# Nanobody recognition of a Bacteroidota type 11 methyltransferase

The largely helical site on this Bacteroidota type 11 methyltransferase mixes nonpolar side chains with acidic and basic ones. A binder must cover the former without stripping water from charges that it cannot pair. All structures and changes in binding described here are computed, not measured.

Target sequence: MIKVFKTNVNHPTDSDYLLEKVLMEKYPGFKINFDLEDCDNILRMEGSDFSTNDVVVLLDSCGFLCEELE

Starting nanobody: QVQLVESGGGLVQAGGSLRLSCTASGYDFTVPSMAWYRQAPGKERELVAAITIVGRIRYADSVKGRFTISRDNTKNTVSLQMDSLKPEDTAVYYCNAKVAFRGEPGVYEFWGQGTQVTVSS

Structure prediction before any mutation:
């Protein structure tokens, strides 16, 4: 399952920290990356089935906006 | 399971200072957010300060410039430095944490038991 999110994560320091210390810890075995060159600051997640709302809540808890894209 | 342990409360004279500390202990978790709330007798619990895992901070207007929140992500410890204390700051202060567990859905919220802060005239 592949899902893509628009975020306001706009600095490499934040995206690297979220990826290493939050996202990869909560979603072990997933392929996860940010594309900060995109105007929507894209988060891409690929793995077994998961709740996209849980990702939105997780990013909100870290202080970031997150919205699922189609 | 996560436990929050607060310390640092007590009695202090107006204009004085206190430092509160709270540590989240457990395993296989991360703590996206930590915060301090307070509740005075006959009042509702209110946010004092919050800090996210990336260091984004919020303060209640009533404490801006007097209180400083910080966290140590390696120990999952949040601290609240309270300076220029006023009698109106008298309350039970509660540590709050939003916690994400490895491989589990959702984010869970945990509360400490509270520590009393009393500011005398």

Numbering is sequential along each chain rather than by an antibody scheme. Substitutions are always in the binder, and each variant is compared with the baseline, the best design so far.

## The CDR2 and CDR3 footprints

S33N, R102W, E104D and V107Y together underperform severely in silico. The variant cannot be placed reliably on the target. Tryptophan cannot keep R102's salt bridge to target E25, and tyrosine may crowd target V57 and L58.

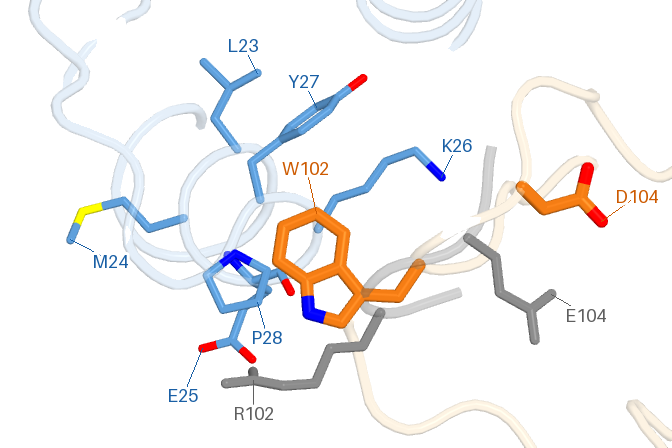
R102W and E104D overlaid on the baseline pose near target E25, K26 and P28, with old side chains gray, new ones orange and target residues blue. Each close-up shows one of several predicted models, with close polar atoms joined by dashes; only those that persist from model to model count as bonds in the text.

With R56W, A100D and V107M, predicted affinity is far lower. No dependable pose emerges. Possible costs include losing R56's hydrogen bond to the target G63 backbone and burying a charge where A100 rests against target K26.

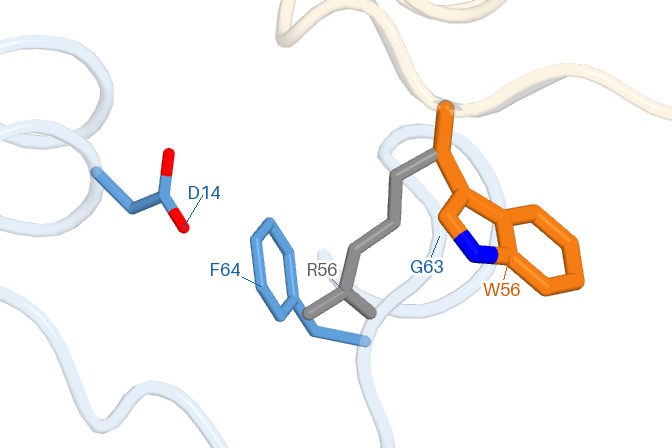
R56W overlaid near target D14, G63 and F64.

T52R, I53L, F101W and R102K come out far behind in the prediction. The binding mode is uncertain, but a long arginine probably cannot reproduce T52's close hydrogen bond to the target C62 backbone.

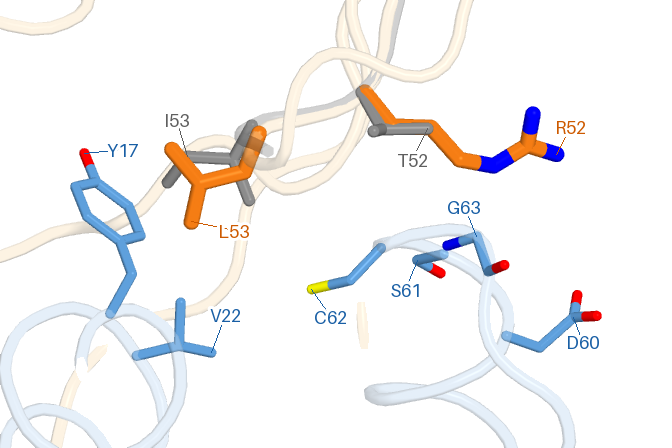
T52R and I53L overlaid near target Y17, V22 and C62.

The predicted effect of P32S with R102Y is strongly negative. The pair removes a proline ring lying against target S61 and C62, along with the charge that pairs with target E25. The resulting geometry is unresolved.

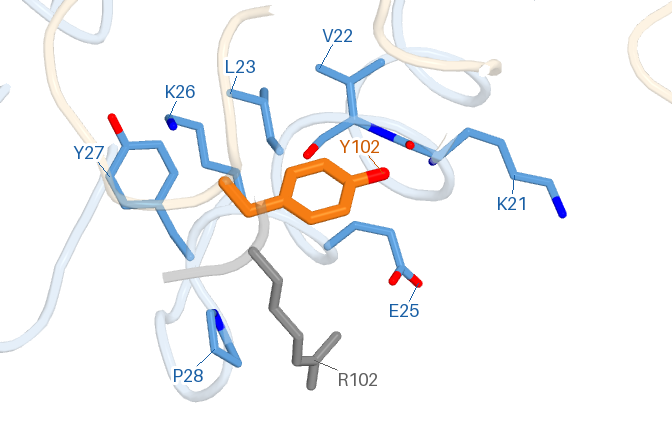
R102Y overlaid near target E25 and P28.

A variant carrying P32A and I53Y is expected to be a much weaker binder. It has no credible pose. Alanine offers less surface than proline, and tyrosine may not fit where I53 nestles among target Y17, V22 and C62.

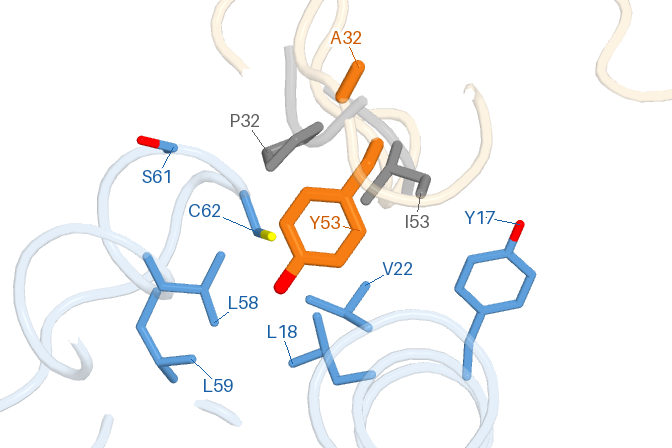
I53Y and P32A overlaid near target Y17, V22, S61 and C62.

F101G, R102D, E104N and V107M also underperform badly in silico. The complex is poorly defined. Aspartate could repel target E25, while glycine may loosen the backbone that hydrogen bonds to target K26. The starting design remains the baseline.

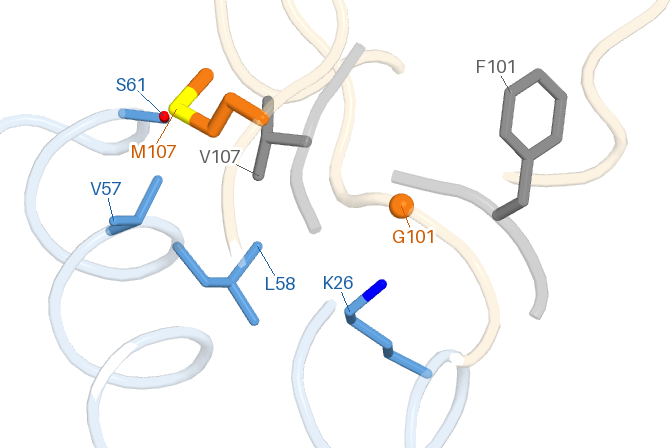
V107M and F101G overlaid near target K26, V57 and L58.

## CDR1 and the target helices

Predicted affinity is higher with T30I and E104I, and both enter the baseline. Binder residue 30 shifts from target E25 to V22, a suitable nonpolar partner for isoleucine. I104 keeps the backbone hydrogen bond to target K26, although binder G103 and G106 lose theirs. Better hydrophobic packing may outweigh these losses, but neither substitution is tested alone.

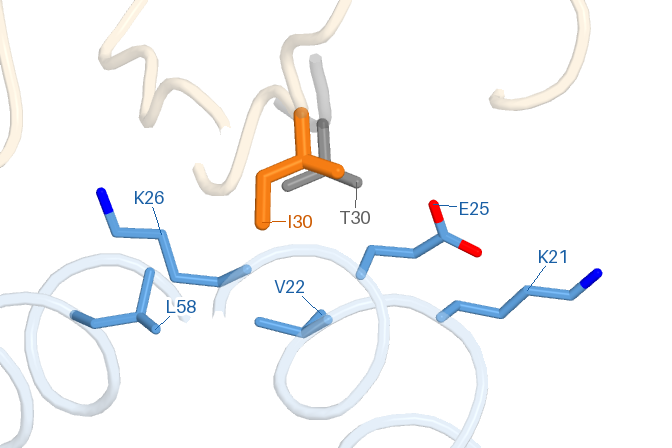
T30I near target V22, E25 and K26.

I30V with T52Q comes out behind in the prediction. Valine still meets target V22 and adds contact with target E25. Glutamine stays against target C62 but loses threonine's hydrogen bond to its backbone, a plausible cost.

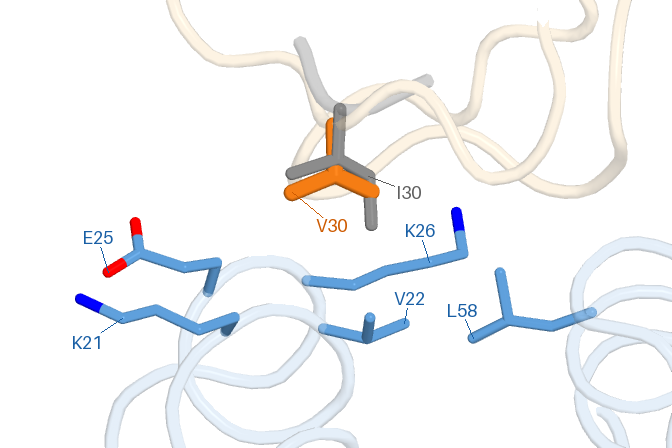
I30V near target V22 and E25.

Pairing I30V with P32L has a large negative predicted effect. Here the pose becomes unreliable. Since the preceding variant holds a pose with V30, suspicion falls on the bulkier leucine beside target S61 and C62.

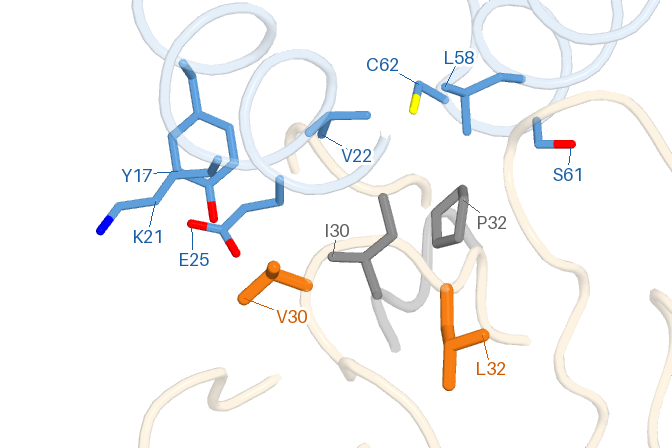
I30V and P32L overlaid near target V22, S61 and C62.

P32I, T52S and R102P give much lower predicted affinity. They alter the packing around target C62 and remove the charge facing target E25. Without a trustworthy structure, the cause remains open.

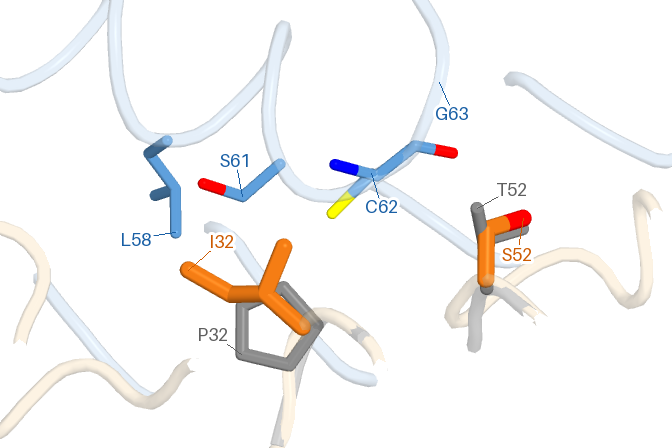
P32I and T52S overlaid near target S61 and C62.

## The CDR3 flank and the CDR2 edge

P32G with P105Y underperforms by a wide margin in silico. No clear binding mode is found. Glycine removes the ring that meets target S61 and C62, and replacing both prolines may make the loops more flexible.

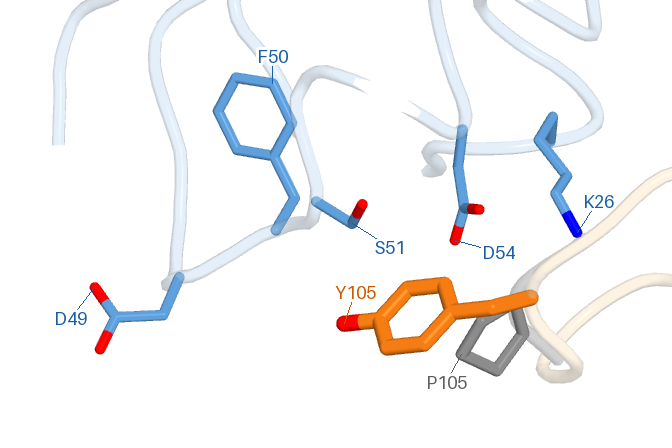
P105Y near target K26, S51 and D54.

P105E with V107L comes out ahead in the prediction and is carried forward. Whereas proline only grazes target K26 and D54, glutamate lies against target S51 and hydrogen bonds to its backbone, despite the nearby negative charge of target D54. Leucine keeps contact with target V57 but not L58. Binder G103 and G106 regain their bonds to target K26 as binder F101 loses its own, so the gain may reflect a resettled loop.

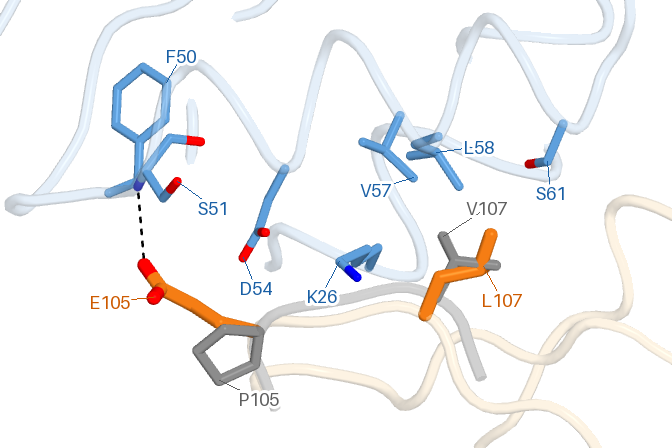
P105E and V107L near target S51, D54 and V57.

R56N, E105D, G106E and L107V are expected to make a far weaker binder. Placement on the target is uncertain. The shorter side chains may miss their partners, and replacing G106 may distort a backbone that bonds to target K26 and D54.

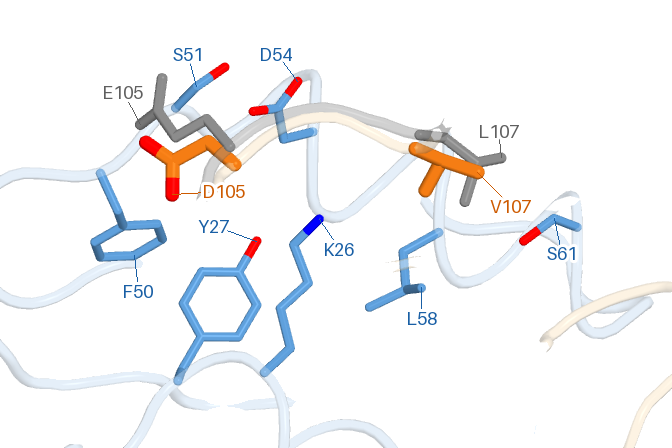
E105D and L107V overlaid near target S51, D54 and L58.

For P32V with V54H, predicted affinity is again far lower. The variant lacks a convincing pose. Besides losing the proline, it sets a polar ring where V54 makes nonpolar contact with target F64.

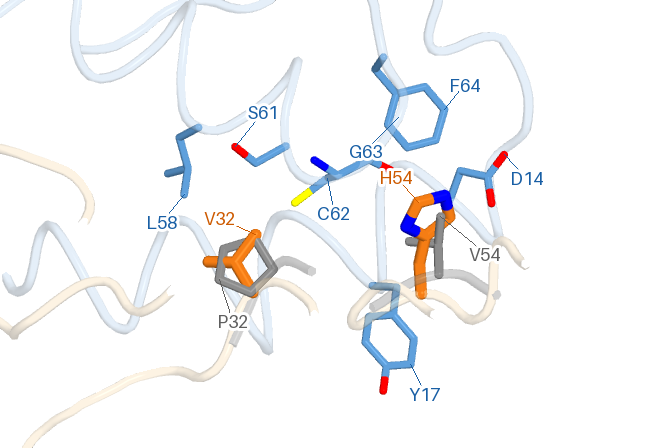
V54H and P32V near target S61, C62 and F64.

## The CDR3 base and tip

S33Q, K98I and R102P outperform the baseline in silico and are retained. Proline stays against target E25 but gives up the salt bridge and the contact with target P28. Q33 and I98 merely brush target S61. Elsewhere, binder I30 reaches target K26 and binder L107 reaches target L58, while binder E105 loses its bond to target S51. The local contacts do not readily explain the gain, though proline may stiffen the loop.

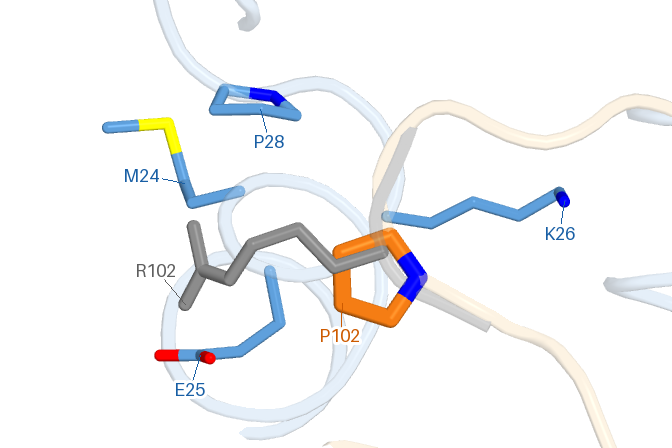
R102P near target E25, K26 and P28.

The predicted effect of R56K, I98D, G103Q and E109Q is positive, and all join the baseline. D98 hydrogen bonds to target S61, whose hydroxyl suits a carboxylate. Q103 keeps the backbone bond to target K26 and adds packing against target P28. K56 forfeits arginine's salt bridge to target D14 but still engages target G63 and F64, while Q109 makes no persistent contact. The additions may offset the packing lost by binder A100 and L107 against target K26 and L58, respectively.

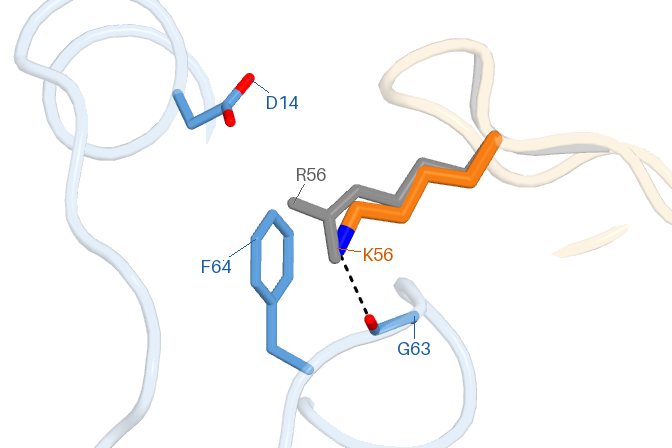
R56K near target D14, G63 and F64.

V54L, D98E, F101L and L107S come out far behind in the prediction. L54 adds contact with target Y17, and E98 and L101 preserve their hydrogen bonds, but S107 scarcely reaches target V57. Binder P32 also parts from target C62, and binder K56 loses its bond to target G63. Reduced nonpolar cover and a displaced CDR2 could both contribute.

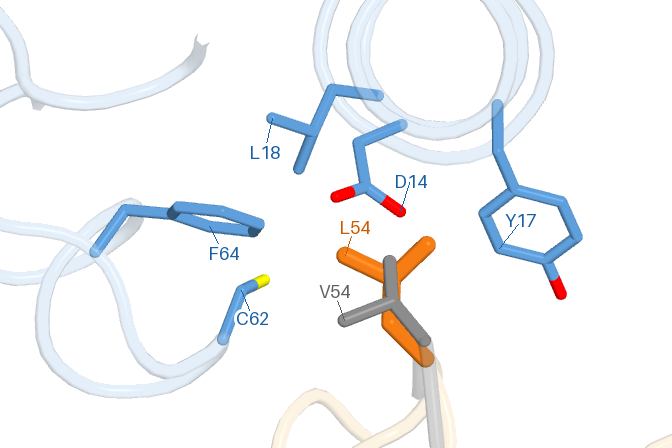
V54L near target Y17, L18 and F64.

Predicted affinity is lower with I30V and P102R. Arginine restores the salt bridge to target E25 and the contact with target P28, while valine no longer reaches target K26. The recovered charge pair apparently does not repay the loss of isoleucine's packing, proline's rigidity, or both.

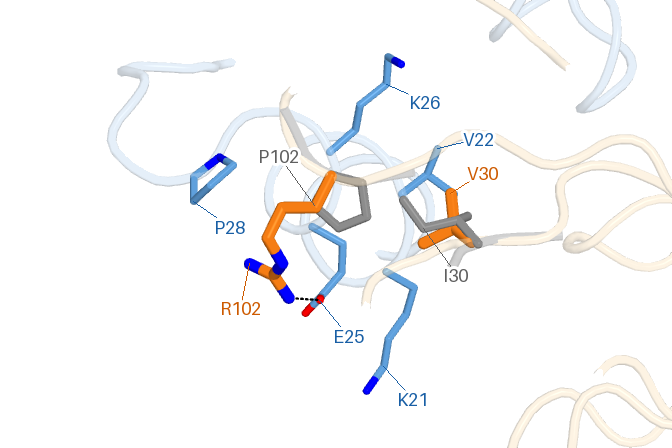
I30V and P102R near target V22, E25, K26 and P28.

## The whole interface

The best design carries T30I, S33Q, R56K, K98D, R102P, G103Q, E104I, P105E, V107L and E109Q. Its interface is modelled with confidence, and its predicted affinity is far higher than that of the starting nanobody.

Final sequence: QVQLVESGGGLVQAGGSLRLSCTASGYDFIVPQMAWYRQAPGKERELVAAITIVGKIRYADSVKGRFTISRDNTKNTVSLQMDSLKPEDTAVYYCNADVAFPQIEGLYQFWGQGTQVTVSS

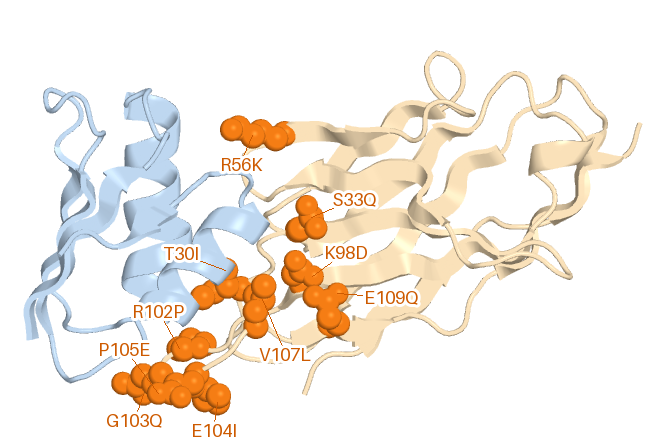
The final complex, with the target pale blue, the binder pale orange and side chains that differ from the start as orange spheres.

Because substitutions come in groups, preferences at single positions are inferences. In CDR1 and CDR2, the predictions favor nonpolar cover, with binder I30 and I53 against target V22, binder P32 against target S61 and C62, and binder V54 against target L18 and F64. Around them, binder T52 and K56 hydrogen bond to the target backbone, and framework N73 to target Y17.

In CDR3, they favor a backbone that can bond to target K26 and D54, supported by P102 and Q103, with a short acceptor at binder position 98 for target S61 and an aliphatic side chain at binder position 107 for target V57. Salt bridges to target D14 and E25 appear dispensable, and acidic binder residues near target E25 and D54 are tolerated. The predictions argue against replacing binder P32, T52, I53 or V54, shortening I30, or making L107 small and polar, since every variant that does so underperforms in silico.